# Mutating a minibinder against a Brucellaceae DUF2293 protein

The target is a DUF2293 domain-containing protein from Brucellaceae: MAVSAKRRKDIAQALTLLAPRMPFYDAEQIREAASAPHMRALTAQNAVRLAALAYIRHIYTDYDKLRDEGLDKDSALYWINDQVIEILNQWSATKLMSDSDHSIIP

The starting binder is an 86-residue minibinder: SSEERLYSVSIQMYGDDGKPPEVVQVELRASEEEIRTVAAREALRQFPGRIDVEEARVLSRRDGDDFSVQLVLEDRVLAIVIERIQ

This is the structural model for those sequences.
Amino acid sequence: MAVSAKRRKDIAQALTLLAPRMPFYDAEQIREAASAPHMRALTAQNAVRLAALAYIRHIYTDYDKLRDEGLDKDSALYWINDQVIEILNQWSATKLMSDSDHSIIP
Amino acid sequence: SSEERLYSVSIQMYGDDGKPPEVVQVELRASEEEIRTVAAREALRQFPGRIDVEEARVLSRRDGDDFSVQLVLEDRVLAIVIERIQ
């Protein structure tokens, strides 16, 4: 059961733009996560970005270890921030581009 | 001065933990011009303190009679799916 072919293409393109130097294995895992049905309301760019952040946290940082040792979420996130930044730099990750329309925000 | 329409609005709060979003479904009556603003106001009311509106980037899209609004932060997205039902 899958998202549409167009959606899968959009996700792959968004991932390449976000992190052009991402290793192939990591890219496969992140594309699969971003393709989850519960993420369908997001743009492909945001689905990929949030999936990538969750993936990096779990796979490439001490986050899970710190939480298992009793550190609260905010403290664990603070501690691992440099680990996340290092991975993003290695992947040449591009920050999200957006068209802002603050007239909608009340 | 546009005529008011009835919209089904799905408000979805996505975090950075890979879990499914928190979802709230409401019906709102507003004009075509106002529905995105009205829906965004309702979404912020449903998730108080979760979105710093001064820092959020806003993405807005129209698809026929429907709209999509997203309030985007580094670690979360508030997605607002607006579908006309009347």

The site combines a largely helical stretch of the target, from His38 to Arg57, with its C-terminal tail. The binder lays its strands and loops across this surface, reaching the target's short Ala41 to Thr43 loop and the basic side chains of Arg49 and Arg57. All structures and binding effects here are model predictions, not experimental findings.

1. With binder tyrosine 14 changed to asparagine, the predicted hold on the target loosens sharply. Tyr14, on the first strand, nestles among target His38, Met39, Ala41 and Leu42 and hydrogen-bonds to the His38 backbone. The mutant cannot be placed reliably, probably because asparagine has neither the ring's surface nor its reach.

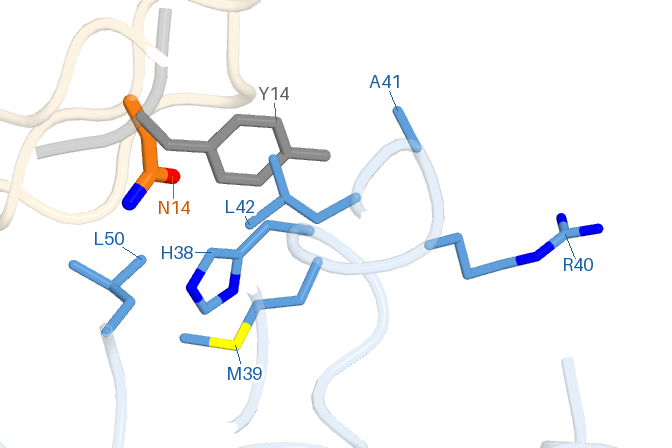
Tyrosine 14 to asparagine, with the old side chain gray, the new one orange, and target His38 to Leu42 and Leu50 blue. Here and below, any dashes link polar atoms that lie close in one sampled model; a bond that most other predictions lack is treated as absent in the text.

2. The model says glutamine 12 to phenylalanine strengthens the interface. Gln12, also on the first strand, only grazes target Ala41, whereas the ring rests against it, plausibly burying its methyl group. The binder shifts: Tyr14 gains a hydrogen bond to the target's Ala41 backbone and Glu74 meets target Met97, while some contacts with the tail go. This becomes the parent sequence.

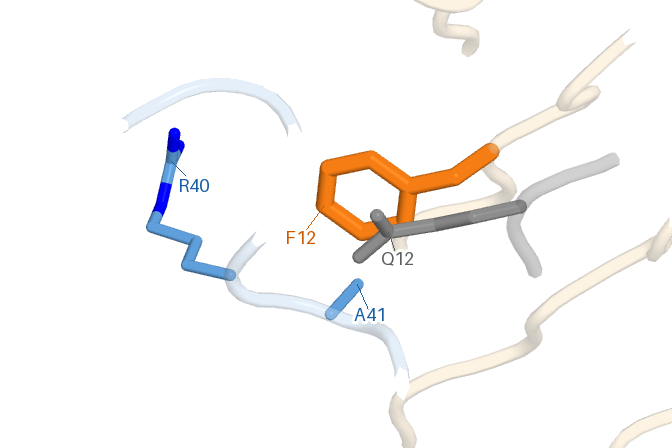
Glutamine 12 to phenylalanine, beside target Arg40 and Ala41.

3. For glutamine 25 to arginine, the predicted effect on binding is neutral. Neither side chain at this second-strand position keeps in contact with the target, and the parent sequence stands.

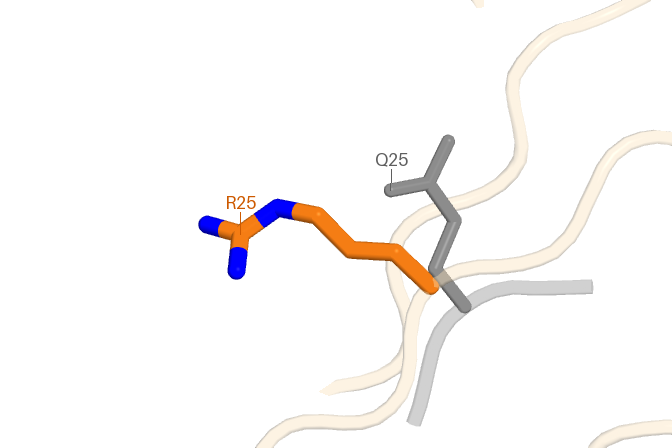
Glutamine 25 to arginine, with no target residue near enough to draw.

4. Set against the parent sequence, the phenylalanine 12 to tyrosine mutant is about equal in predicted binding. Either ring covers target Ala41, so the hydroxyl seems to add little. Phe12 stays.

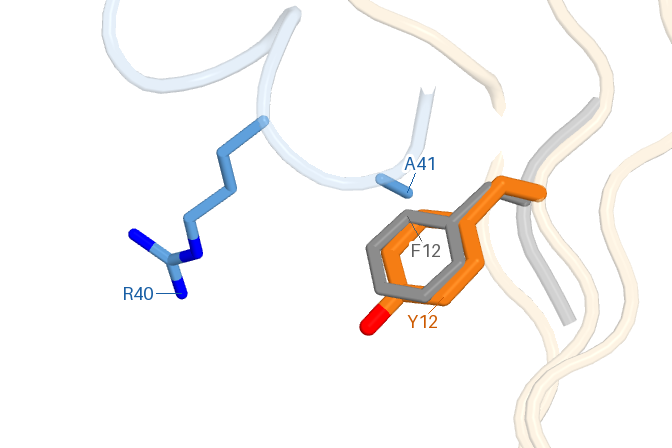
Phenylalanine 12 to tyrosine, beside target Arg40 and Ala41.

5. Arginine 57 to isoleucine with aspartate 75 to proline in the binder weakens predicted binding. The third strand loses its salt bridge to target Asp101. Pro75, in a loop, settles against target Leu50 and Leu53, but the neighbouring Leu73 and Glu74 lose their backbone hydrogen bonds to target Arg49. Either mutation, or the combination, could be responsible.

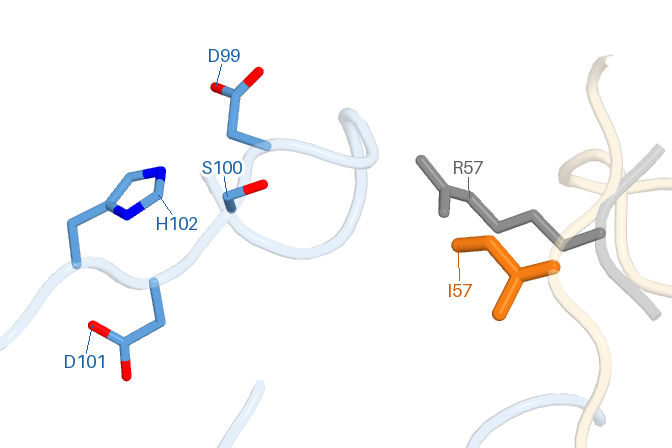
Arginine 57 to isoleucine, near target Asp99 to His102.

6. With glutamine 70 changed to serine, the modelled binder holds the target far less firmly. Gln70 reaches from the fourth strand to the backbone of target Ala41; the shorter serine hydrogen-bonds to target Asn46 instead. The binder shifts, gaining tail contacts but losing others at target His38, Arg49 and Arg57. Glutamine's reach may help set the register.

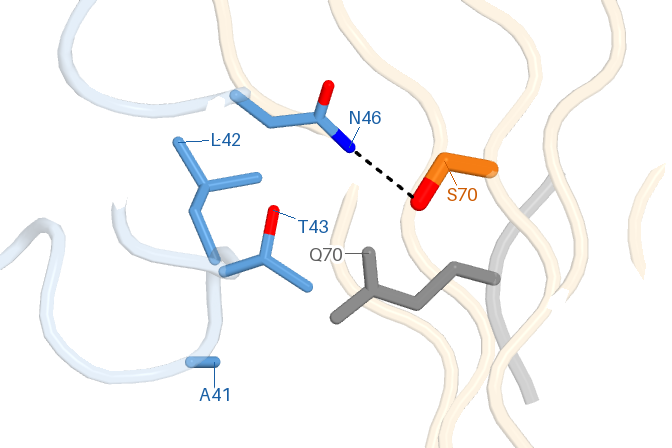
Glutamine 70 to serine, with target Ala41, Leu42, Thr43 and Asn46.

7. With glutamine 70 changed to tryptophan, the predicted hold loosens. The binder docks differently, placing the indole against target Leu50, Leu53 and Met97. Since both a small and a bulky replacement fare worse, this position seems to need glutamine's particular length and hydrogen bonding.

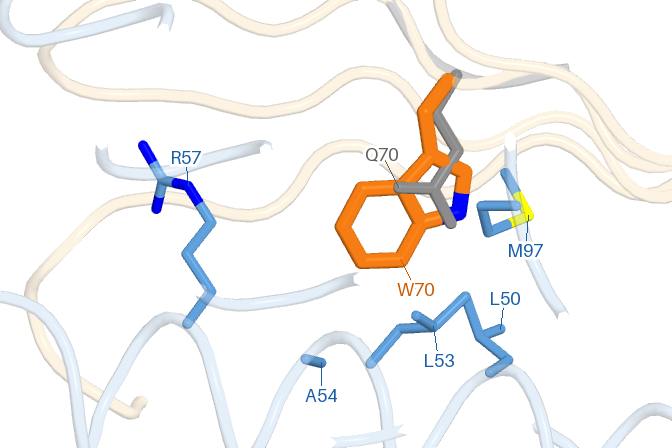
Glutamine 70 to tryptophan, with the old binder laid onto the new pose near target Leu50, Leu53 and Met97.

8. The model says arginine 36 to asparagine leaves the interface about as strong. In the parent sequence this helix position has no lasting contact with the target, and asparagine makes none either. Arg36 stays.

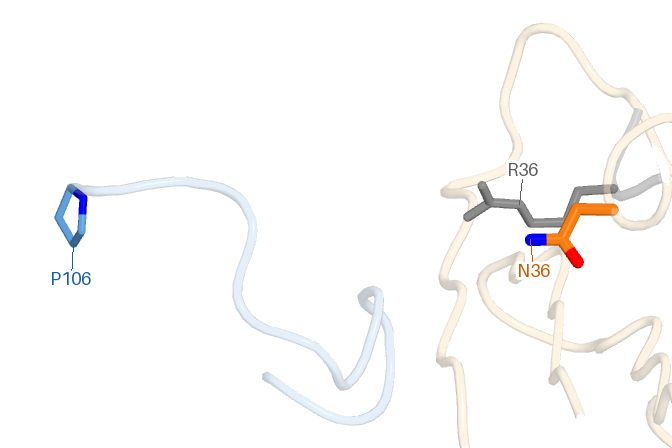
Arginine 36 to asparagine, with target Pro106.

9. For binder arginine 57 to glutamate, the computed verdict is neutral. Reversing the charge removes the salt bridge to target Asp101, which suggests that this pairing contributes little overall. The mutation is not kept.

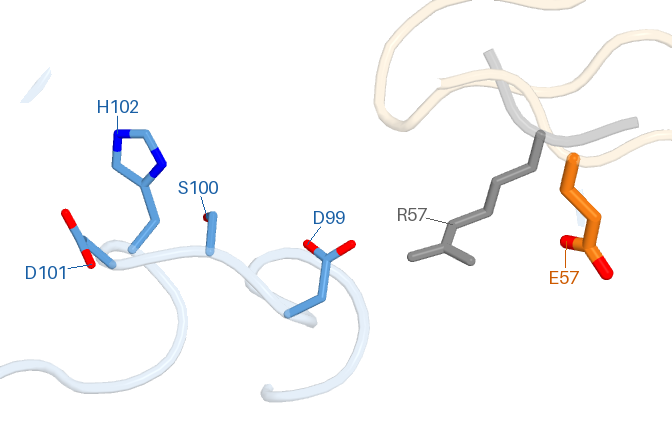
Arginine 57 to glutamate, near target Asp99 to His102.

10. Against the parent sequence, phenylalanine 12 to isoleucine with proline 21 to threonine is far inferior in predicted binding. Ile12 scarcely reaches target Ala41, and Thr21 gives up the loop proline's contact with target His38. Binder Tyr14 also loses its hydrogen bond to Ala41. Both mutations erode the same patch, so their costs cannot be separated.

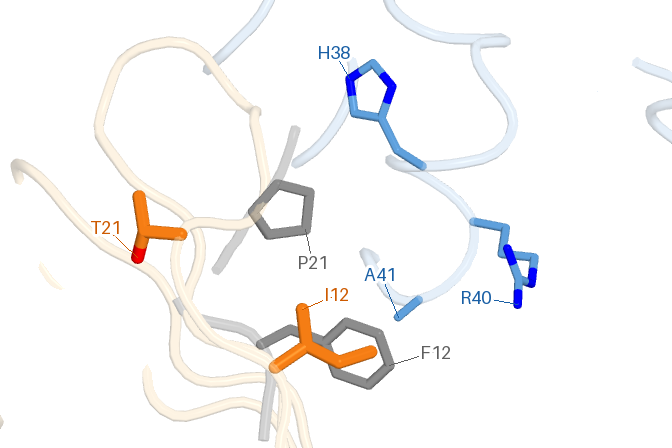
Phenylalanine 12 to isoleucine and proline 21 to threonine, with target His38, Arg40 and Ala41.

11. Tyrosine 14 to glutamine in the binder greatly weakens predicted binding. No dependable docking emerges. Glutamine is longer than asparagine and can donate hydrogen bonds, but apparently cannot replace a ring seated between target His38 and Leu42.

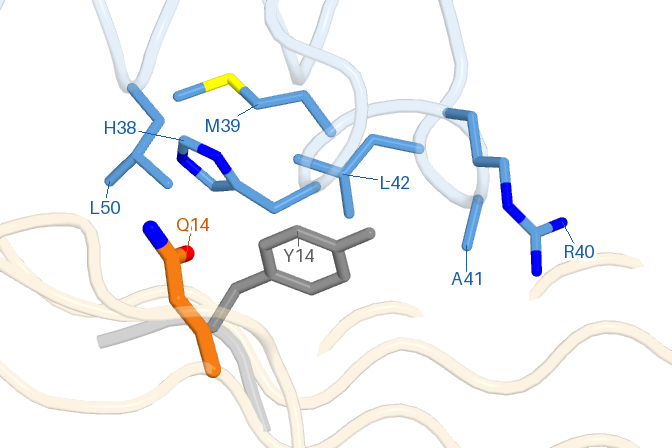
Tyrosine 14 to glutamine, with target His38 to Leu42 and Leu50.

12. With arginine 76 changed to proline, the binder is expected to hold the target much less firmly. Arg76 only brushes target Leu50, so its own contact hardly explains the drop. Proline lacks a backbone NH and may distort the fifth strand; binder Tyr14 does lose its hydrogen bond to target Ala41.

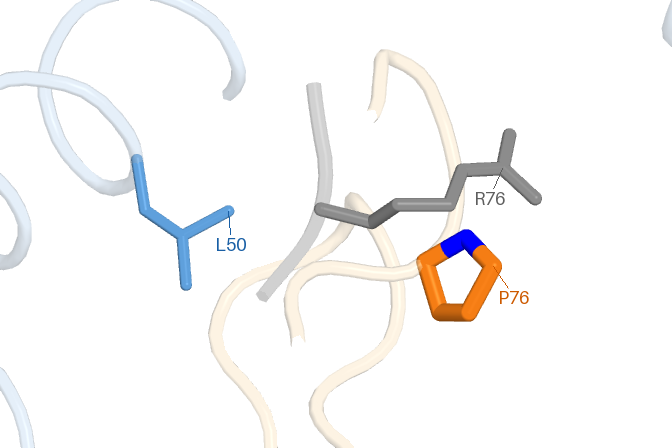
Arginine 76 to proline, beside target Leu50.

13. With aspartate 16 changed to tryptophan and aspartate 75 to threonine, the computed hold loosens markedly. In its loop, Trp16 keeps a backbone hydrogen bond to target Arg57 and touches target Leu53, but forfeits the salt bridges to target Arg57 and Lys73. Binder position 75 had little contact to lose, so the missing charge at 16 is the likelier cause, though it is not tested alone.

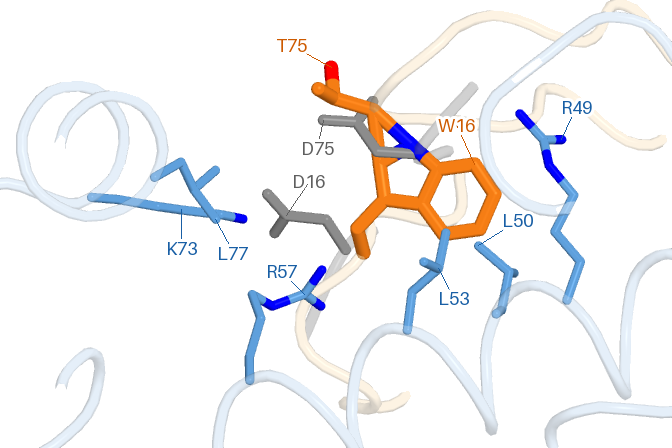
Aspartate 16 to tryptophan and aspartate 75 to threonine, with target Arg49, Leu50, Leu53, Arg57 and Lys73.

14. The model says valine 58 to asparagine with valine 72 to leucine weakens the interface. Both strand valines touch the target only lightly. Asn58 makes no lasting contact, Leu72 reaches target Asp101, and hydrogen bonds from binder Tyr14 to target Ala41 and binder Leu73 to target Arg49 disappear. Valine favors strands, so replacing these two may unsettle the sheet.

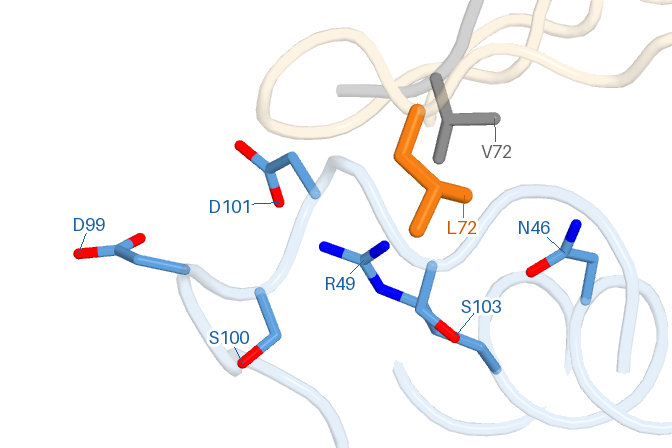
Valine 72 to leucine, with target Asn46, Arg49, Asp99 and Asp101.

15. For arginine 36 to aspartate with leucine 73 to phenylalanine, the predicted effect is unfavorable. Position 36 stays clear of the target, and Phe73, on the fourth strand, preserves the backbone hydrogen bond to target Arg49. These contacts do not explain the decline.

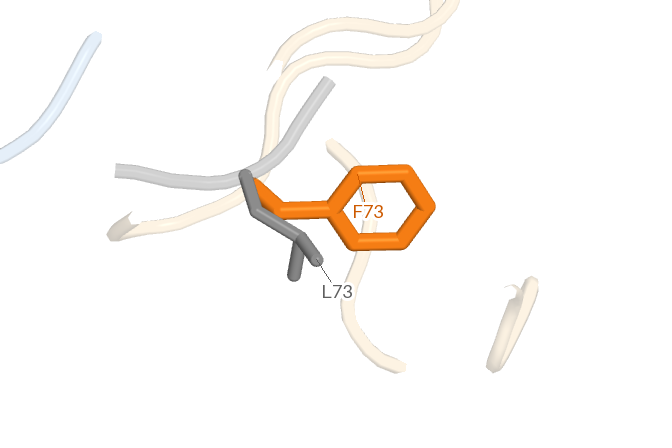
Leucine 73 to phenylalanine, with no target residue near enough to draw.

16. Compared with the parent sequence, the tyrosine 14 to aspartate mutant is far inferior in modelled binding. As with both amides, the binder finds no convincing placement. Aspartate removes the ring and cannot donate a side-chain hydrogen bond to the target backbone at His38 or Ala41.

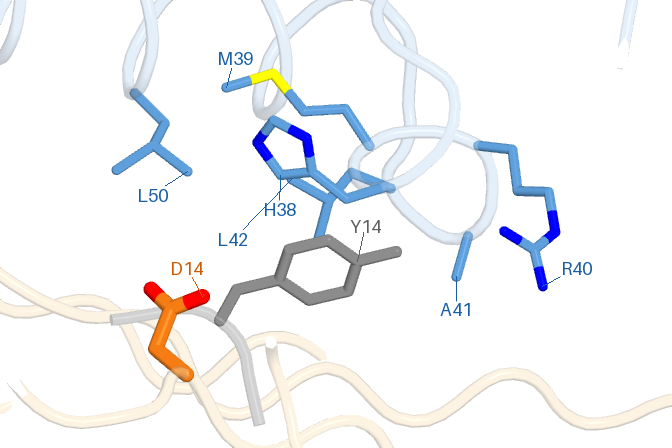
Tyrosine 14 to aspartate, with target His38 to Leu42 and Leu50.

17. Phenylalanine 12 to valine in the binder severely weakens predicted binding. Valine only skims target Ala41, and the binder shifts, gaining tail contacts while its Pro20 leaves target His38. Greasiness alone seems insufficient at position 12; a broad aromatic face probably matters.

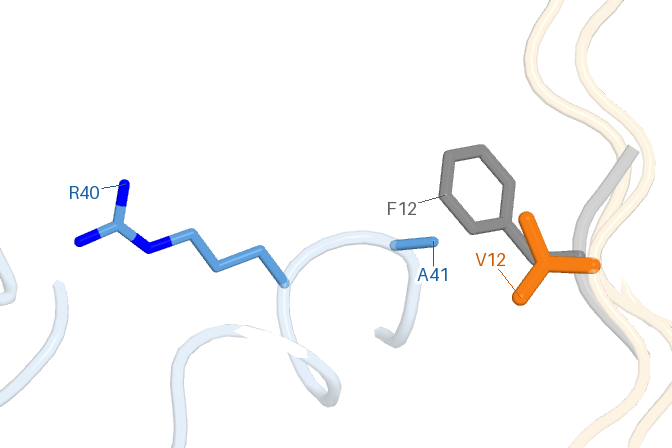
Phenylalanine 12 to valine, beside target Arg40 and Ala41.

18. With arginine 57 changed to isoleucine and leucine 59 to glutamine, the modelled binder holds the target more firmly. These third-strand positions give up contacts with target Asp101 and His102 and make no steady new ones. The benefit may be indirect: binder Tyr14 now touches target Leu50, binder Gln70 meets target Leu42, and the binder's Gly18 backbone hydrogen-bonds to target His38. Those contacts also appear in weaker mutants, so they are an incomplete explanation. Both mutations enter the parent sequence.

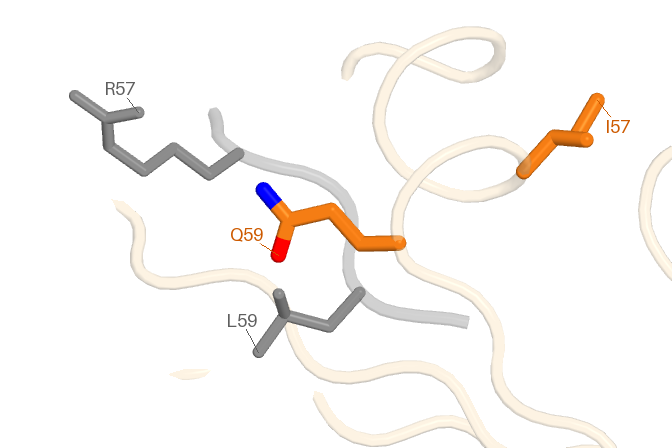
Arginine 57 to isoleucine and leucine 59 to glutamine, with the old binder laid onto the new pose and no target residue near enough to draw.

19. With aspartate 75 changed to proline, the predicted hold tightens. Asp75 has no steady partner, whereas the proline ring lies against target Leu50 and Leu53, a sensible match of nonpolar surfaces. Binder Glu74 also gains a hydrogen bond to the backbone of target Ser98. The mutation is kept. This sequence differs from mutant 5 only by Gln59, so that residue appears to matter when Ile57 and Pro75 are present.

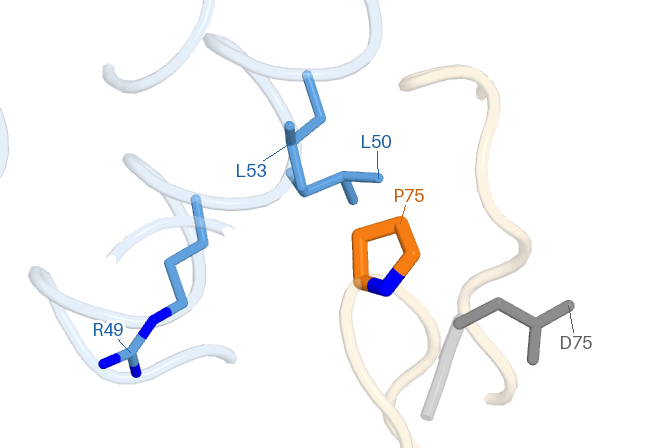
Aspartate 75 to proline, with target Arg49, Leu50 and Leu53.

The best design overall is mutant 19: SSEERLYSVSIFMYGDDGKPPEVVQVELRASEEEIRTVAAREALRQFPGRIDVEEAIVQSRRDGDDFSVQLVLEPRVLAIVIERIQ

It carries Phe12, Ile57, Gln59 and Pro75, and is predicted to bind far better than the start, with a confidently modelled interface. In the final complex, binder Ile57 touches target Ser100 and binder Gln59 hydrogen-bonds to target Asn46.

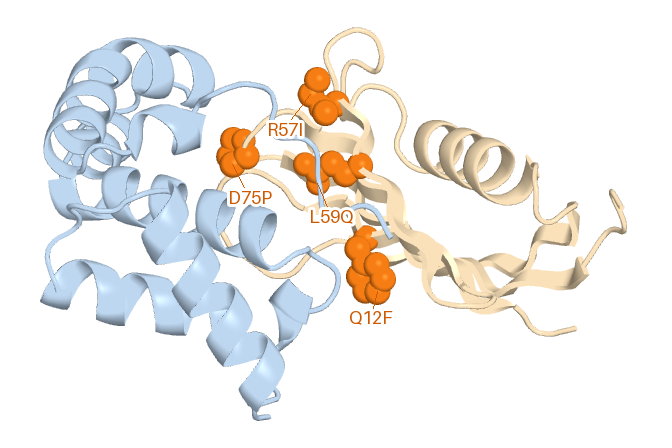
The final complex, with the target pale blue, the binder pale orange and the side chains that differ from the start as orange spheres.

The predictions favor a binder anchored on the target's His38 to Leu42 segment. That means tyrosine at binder position 14, supplying both a ring and hydrogen bonds, phenylalanine or tyrosine at 12 over target Ala41, and glutamine at 70 reaching the target backbone. Around this core, they favor Pro75 against the target's leucines, in company with Ile57 and Gln59. Paired mutations suggest, less securely, keeping binder Asp16 opposite target Arg57 and Lys73, and binder Pro21 beside target His38.

They disfavor amides or aspartate at binder position 14, branched aliphatic side chains at 12, serine or tryptophan at 70, and proline in the strand at 76. Binder positions 25, 36 and 57 tolerate the single mutations tried, and extra contacts with the target's tail are not predicted to make up for a disturbed core.